# Mutating a minibinder against RuvA

The target is RuvA, a subunit of the Holliday junction branch migration complex, from Pseudomonadota.

Target sequence: MIGRLRGIIIEKQPPLVLIEVGGVGYEVHMPMTCFYELPEAGQEAIVFTHFVVREDAQLLYGFNNKQERTLFKELIKTNGVGPKLALAILSGMSAQQFVNAVEREEVGALVKLPGIGKKNRRTLDC

Starting minibinder, 64 residues: PSPEERERERKLRRLDRVYRKALAEYRRRFRAQYGDDEEGLQQLEKAAGAIFRFFRREIEEAGQ

Predicted structure:
Amino acid sequence: MIGRLRGIIIEKQPPLVLIEVGGVGYEVHMPMTCFYELPEAGQEAIVFTHFVVREDAQLLYGFNNKQERTLFKELIKTNGVGPKLALAILSGMSAQQFVNAVEREEVGALVKLPGIGKKNRRTLDC
Amino acid sequence: PSPEERERERKLRRLDRVYRKALAEYRRRFRAQYGDDEEGLQQLEKAAGAIFRFFRREIEEAGQ
Repeated sequence: MIGRLRGIIIEKQPPLVLIEVGGVGYEVHMPMTCFYELPEAGQEAIVFTHFVVREDAQLLYGFNNKQERTLFKELIKTNGVGPKLALAILSGMSAQQFVNAVEREEVGALVKLPGIGKKNRRTLDC
Repeated sequence: PSPEERERERKLRRLDRVYRKALAEYRRRFRAQYGDDEEGLQQLEKAAGAIFRFFRREIEEAGQ
């Protein structure tokens, strides 16, 4: 279980970041809202992760804080919401942006979230 | 009720109001684009519901 990485950003290929920790490079998939907050390559970053193991893949999903990681984990527990859809939702609006939109009652911003309001790709994202 | 409890209740009522409006609009947009696909509509409602339930829980636990 890999829950957190503190390391040097080696390479940024949106939405993928390569983070080196003790000589090991970890490929981390991030929502674009989180990815854009990363420092430049060569600088240190801390990323909270959720590790997914499948028969054909081992995947790290990364977030700027524990709240966004928890939201991601809750989304993927929902039937019909896989990691791809959850990343797309979080790429459209960060957790803080969601809170701000609710506080301002900006329904129009919330209904523009990518992935919500589209026909889900069931089972393919599990 | 304490000032903290009043603030929490206010935030919860606002979240619920925003959720109902957003869900109605998501349903309207989905039906306009995809027609009467009940299975697809259920999946949309589940995804929207998961997001709002998460933030509802965050507000409920903020004072603990």

The binder has two helices joined by a loop. Helix 1 lies along target residues V102 to V111, which include the acidic E103 and E105. Helix 2 covers the target's hydrophobic L71, L75, A95, F98 and V99, with the polar Q67 and E74 nearby.

Every statement about binding comes from a prediction of the interface, so structures and outcomes alike are computed, not measured. Each round mutates the parent sequence, the best design up to that point, and is compared with it.

## Round 1: F54M

Binder F54, in helix 2, rests against target Q67, T70 and L71. Predicted binding with F54M worsens sharply, and the parent sequence stays. The variant cannot be placed reliably on the target, but a flexible methionine may be a poor substitute for a broad, rigid ring.

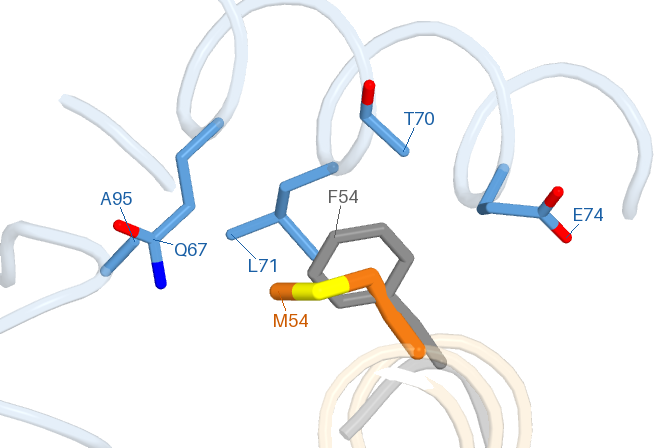
F54M beside target Q67, T70 and L71, with the old side chain gray, the new one orange and target residues blue. Dashes in these pictures mark polar contacts in a single prediction; the text goes by what most predictions agree on, which may be fewer bonds.

## Round 2: V18N/E25Y

In helix 1, V18 touches target V102 and E105, while E25 touches target V111. When V18N/E25Y is introduced into the parent sequence, modelled binding is greatly weakened, and the pair is dropped. No dependable pose emerges. A polar amide may sit badly in valine's place, though either mutation could be responsible.

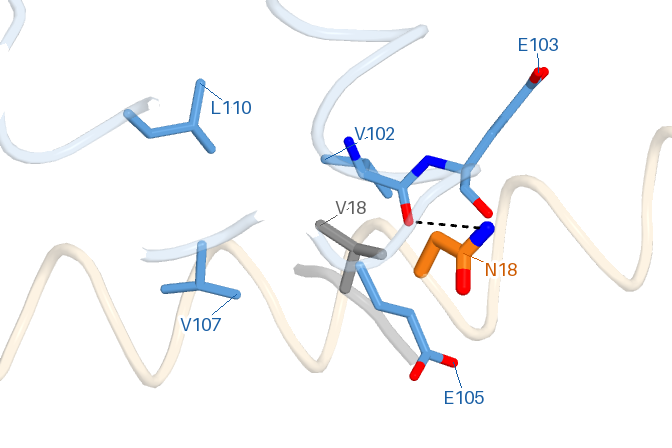
V18N with target V102, E105 and V107.

## Round 3: K46R

Binder K46, in helix 2, only grazes target loop residues T78 and N79. The model says K46R strengthens the interface, so it joins the parent sequence.

R46 lies against target N79 and hydrogen-bonds to its backbone, which arginine's longer side chain probably reaches more easily. Elsewhere, binder Y26 gains a hydrogen bond to the target's L113 backbone, and binder Y34 leaves target K118.

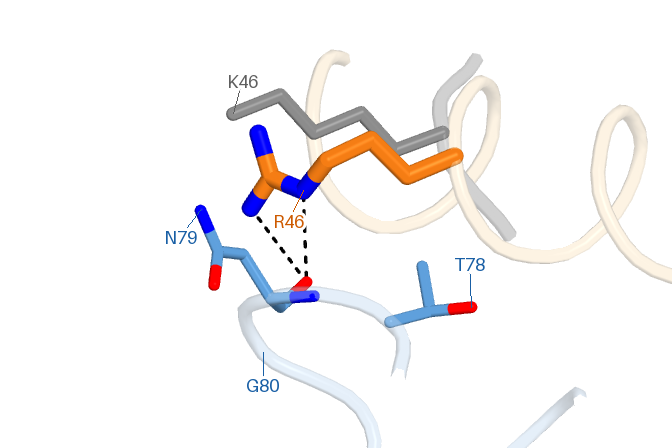
K46R with target T78, N79 and G80.

## Round 4: E25V/Y34R/A47L

In helix 1, E25 contacts target V111 and Y34 brushes target I116 and K118. A47, in helix 2, lightly touches target L75, T78, V81 and I89. Computed binding under E25V/Y34R/A47L is severely impaired, and none is kept.

V25 still meets target V111, R34 stays peripheral, and L47 presses on target I89 and I116. The binder loses its hydrogen bonds to the target's N79 and L113 backbones and a salt bridge to its R121. The larger leucine may shift the binder, but its effect is not isolated.

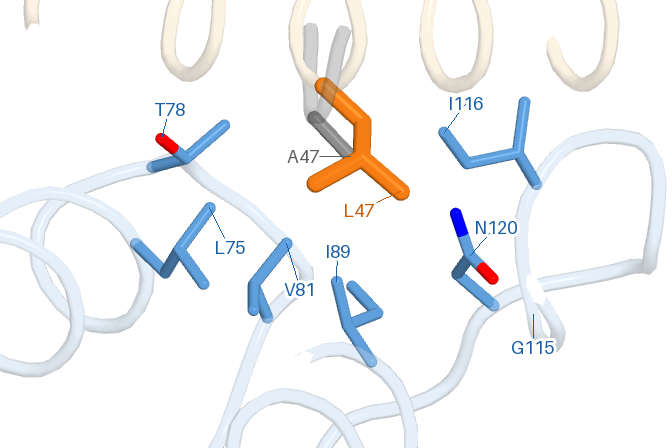
A47L among target L75, V81, I89 and I116.

## Round 5: V18K

Binder V18 sits on target V102 and E105. With V18K, the binder is predicted to hold the target far less firmly, and valine stays. Lysine might seem a natural partner for target E105, yet no reliable pose results. The position may be too enclosed for a long, charged side chain.

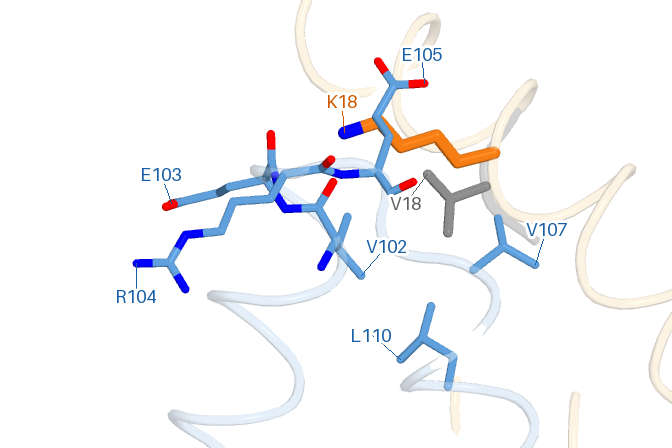
V18K laid onto the earlier design's pose, near target V102, E105 and L110.

## Round 6: K21R/I51M

K21, in helix 1, contacts target V107, and I51, in helix 2, contacts target L75 and F98. Predicted binding with K21R/I51M improves, and both carry forward.

R21 keeps target V107 and adds a salt bridge to target E105. M51 retains its neighbours and also reaches target L71 and I89, while binder Y26 loses its hydrogen bond to target L113. Better charge pairing, fuller hydrophobic packing or both could explain the gain.

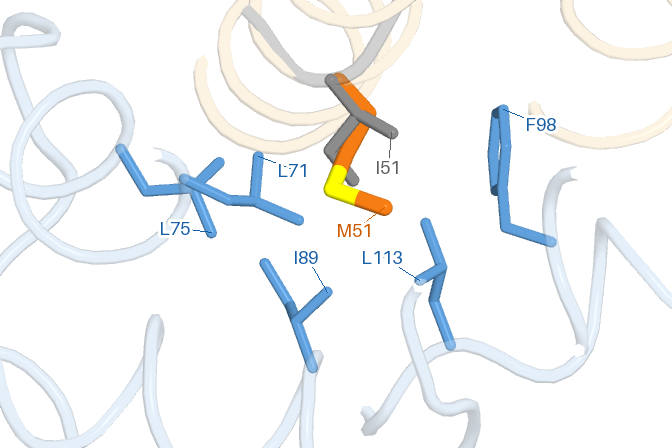
I51M among target L71, L75, I89 and F98.

## Round 7: R14S/F54L/E58Y

R14, in helix 1, lies against target E103 and E105. In helix 2, F54 covers target Q67, T70 and L71, and E58 hydrogen-bonds to that Q67. When R14S/F54L/E58Y is introduced, predicted binding is greatly weakened, so the parent sequence stands. The pose is too uncertain to read. Several interactions are put at risk together, and the cost cannot be divided among them.

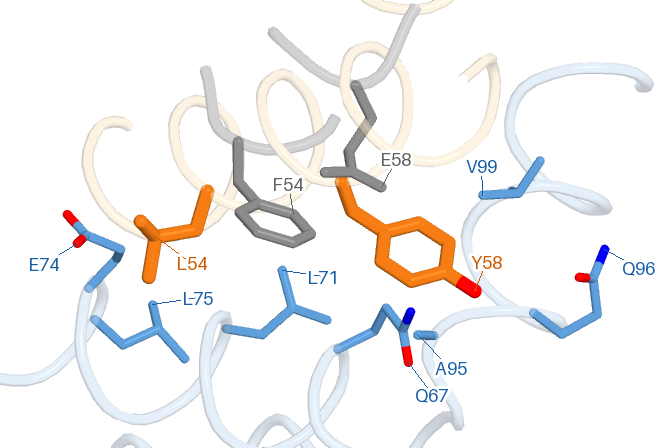
F54L and E58Y with target Q67, L71, E74 and A95.

## Round 8: L44Q

L44, in helix 2, nestles against target loop residues L113 and I116. The model says L44Q weakens the interface, and the parent sequence is unchanged.

Q44 keeps only target I116. Binder Y26 also loses target L113, and binder E39 loses its salt bridge to target R121, although binder R14 gains one to target E105. In this background, glutamine seems to give up hydrophobic contact without making a hydrogen bond in return.

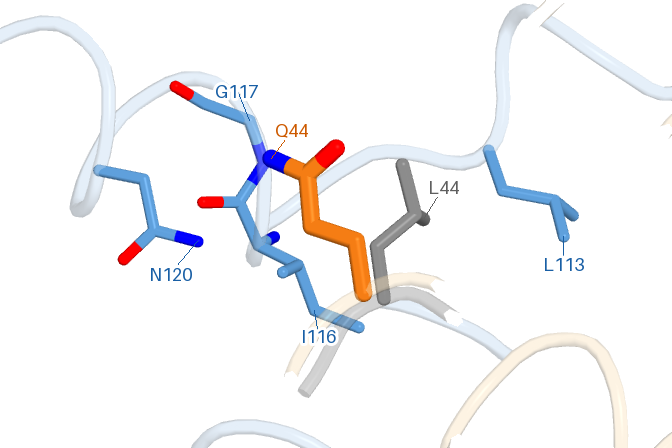
L44Q with target L113, I116 and G117.

## Round 9: L44Y/F52I

Binder L44 touches target L113 and I116, and F52, further along helix 2, touches target F98. Modelled binding under L44Y/F52I is impaired, and neither is kept.

Y44 spreads over target L110, V111, L113 and I116 and hydrogen-bonds to the backbone of that L110. I52 scarcely reaches target F98, and binder Y26 loses target L113. Losing the ring at 52 may outweigh the new contacts, or tyrosine may crowd its neighbours.

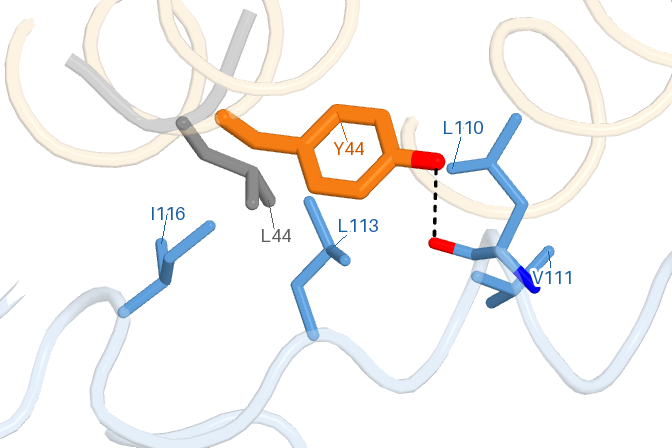
L44Y with target L110, V111, L113 and I116.

## Round 10: F55R

F55, in helix 2, lies on target L71, A95, F98 and V99. With F55R, the binder is expected to hold the target more firmly, and the mutation enters the parent sequence.

R55 keeps only V99 of those target residues but forms a salt bridge with target E103. Binder R14 gains bridges to target E103 and E105, while binder M51 loses target L75. Position 55 apparently borders both hydrophobic and acidic surface, suiting arginine's hydrocarbon stem and charged tip.

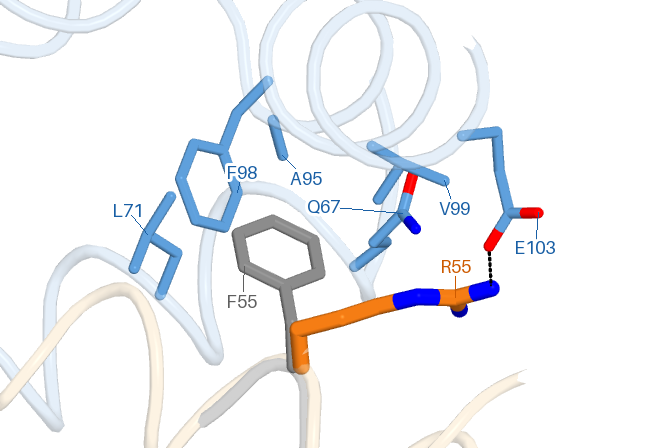
F55R with target L71, F98, V99 and E103.

## Round 11: Y34I

Y34, late in helix 1, now touches target G117. Predicted binding with Y34I holds about level, and the parent sequence keeps tyrosine. I34 only skims target K118, and binder F30 loses target G117, suggesting that these edge contacts contribute little.

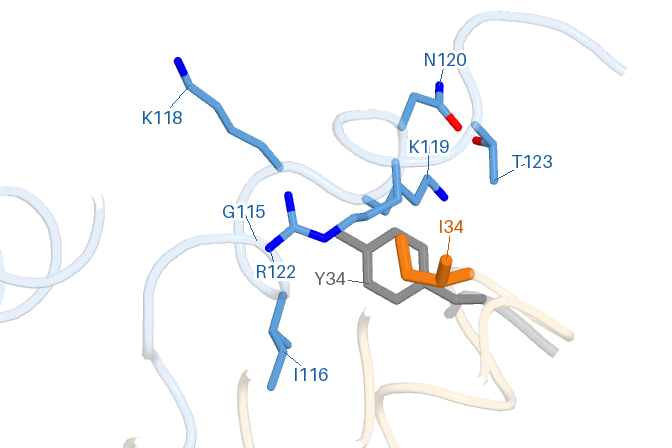
Y34I near target G115, I116 and K118.

## Round 12: A24P/Y26L/L44Q

In helix 1, A24 has no lasting target contact, while Y26 touches target L110, V111 and L113 and hydrogen-bonds to the L110 backbone. Binder L44 touches target L113 and I116. When A24P/Y26L/L44Q is introduced, computed binding is improved, and all three carry forward.

P24 stays off the interface, and L26 keeps only target V111. Q44 now hydrogen-bonds to the backbone of target L113 and P114. Since L44Q alone is unfavorable in round 8, context seems to matter: a smaller residue at 26, or a proline bending helix 1, may let glutamine reach the loop. The parent sequence has also gained R55 since then, and no single mutation can take the credit.

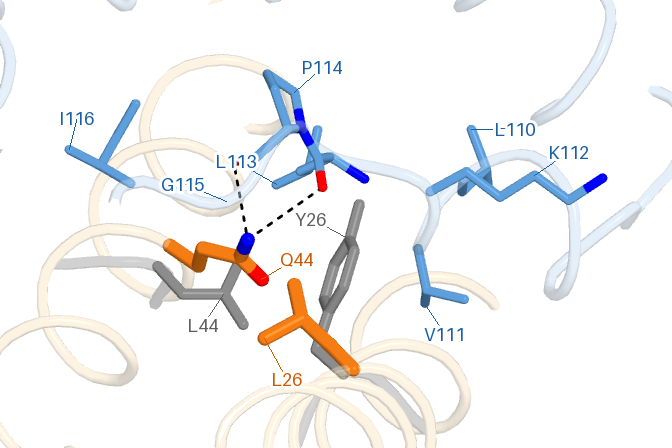
Y26L and L44Q with target L110, V111, L113 and P114.

## Round 13: R14Q/F54M

Binder R14 touches target E103 and forms a salt bridge with target E105. Binder F54 now spans target Q67, T70, L71, E74 and A95. The model says R14Q/F54M greatly weakens the interface, and both are discarded.

Q14 replaces the salt bridge with hydrogen bonds to target E105 and the target's E103 backbone. M54 misses target Q67 and A95, and binder E58 also loses that Q67. Round 1 suggests F54M could account for the drop, leaving the effect of R14Q unknown.

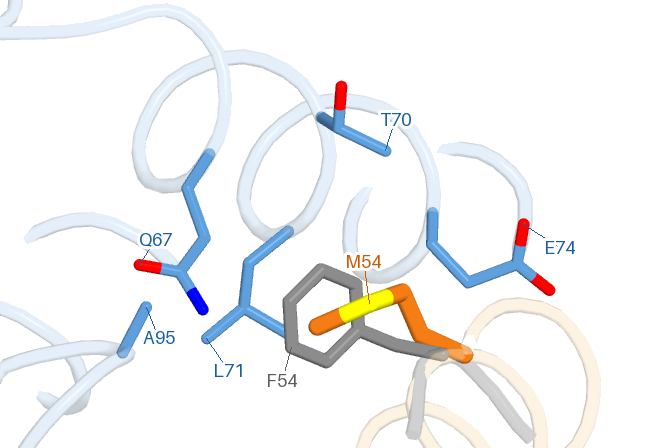
F54M with target Q67, T70, L71, E74 and A95.

## Round 14: V18P

Binder V18 now rests on target E105 alone. Predicted binding under V18P is severely impaired, so valine remains. There is no trustworthy pose to inspect. Proline lacks the backbone NH that a helix uses for hydrogen bonding, and although accommodated at 24, it may distort the binding face here.

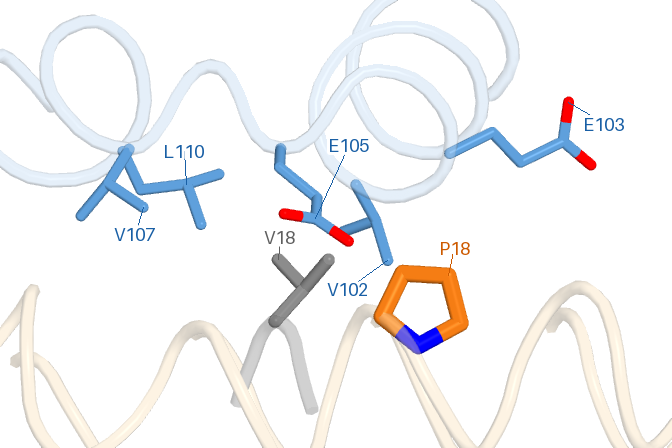
V18P with target V102, E105 and V107.

## Round 15: A48I/A50L/R53W

In helix 2, A48 grazes target L113, and A50 meets target E74 and L75. Binder R53 forms a salt bridge with target E74 and a hydrogen bond with target T78. With A48I/A50L/R53W, the binder is modelled to hold the target far less firmly, and the set is rejected.

I48 reaches target L110, and L50 meets target L75, T78, V81 and I89, but W53 loses arginine's polar interactions. Hydrogen bonds to the target's G80 and L113 backbones and a salt bridge to its R121 also vanish. The added bulk may wedge the surfaces apart.

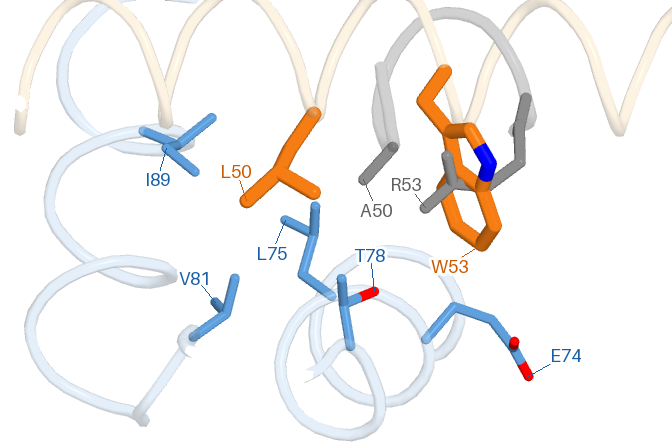
A50L and R53W with target E74, L75, T78 and I89.

## Round 16: D37H

D37, in the binder's loop, touches target K118 and forms a salt bridge with target R121. Computed binding with D37H holds roughly steady, and the parent sequence keeps aspartate. H37 leans on target I116 instead, and binder Q43 loses target R121. The bridge may be worth little, or the new contact may offset its loss.

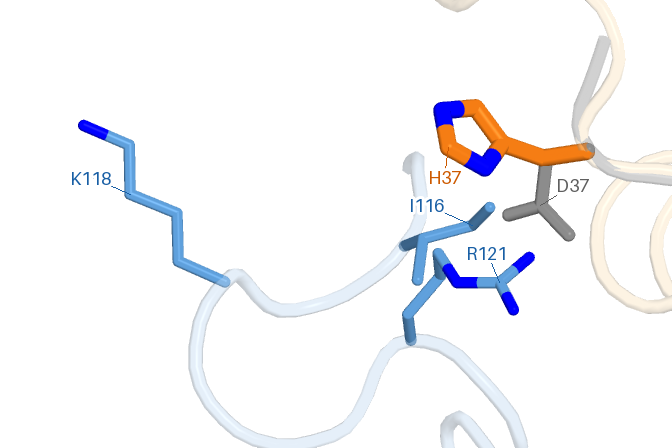
D37H with target I116, K118 and R121.

## Round 17: E39D/F54Q

E39, early in helix 2, touches target R121, while binder F54 covers target Q67, T70, L71, E74 and A95. When E39D/F54Q is introduced, predicted binding is greatly weakened, and neither is kept. The variant finds no convincing pose. Earlier rounds point to the missing ring, although E39D is never tested alone.

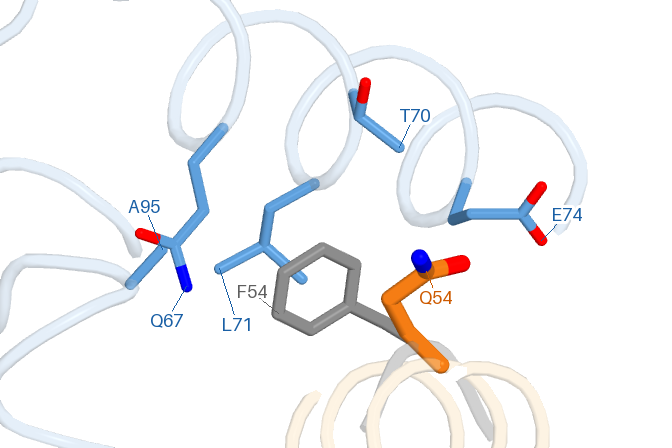
F54Q with target Q67, T70, L71, E74 and A95.

## The resulting design

The best design of the series carries K21R/A24P/Y26L/L44Q/K46R/I51M/F55R. Its predicted binding is far better than that of the start, and its interface is modelled with confidence.

Final sequence: PSPEERERERKLRRLDRVYRRALPELRRRFRAQYGDDEEGLQQQERAAGAMFRFRRREIEEAGQ

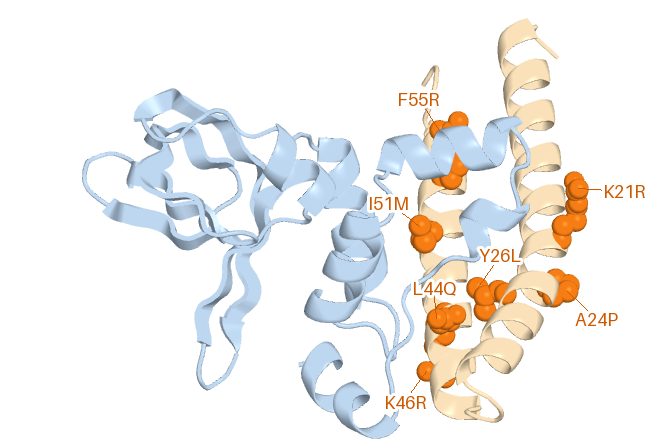
The whole final complex, with the target pale blue, the binder pale orange and side chains that differ from the start as orange spheres.

## What this target wants from a binder

The predictions favor phenylalanine at binder position 54, over target Q67, T70 and L71, and a compact, nonpolar valine at 18. Every variant replacing either ranks far lower. Binder M51 and F52 extend the hydrophobic contact around target F98.

Around this core, the favored design uses arginines: 14, 21 and 55 toward target E103 and E105, 53 and 57 toward target E74, and 46 beside target N79. Only those at 46 and 55 are supported by single mutations. Glutamine at 44 can bond to the target's loop backbone, but is favored only in the variant that also carries P24 and L26. Binder positions 34 and 37 tolerate the substitutions tried.

The predictions argue against removing the ring at 54 or placing polar residues or proline at 18. Less certainly, because those mutations come in groups, they also disfavor enlarging the alanines at 47, 48 and 50, where added hydrophobic contact coincides with lost polar interactions elsewhere.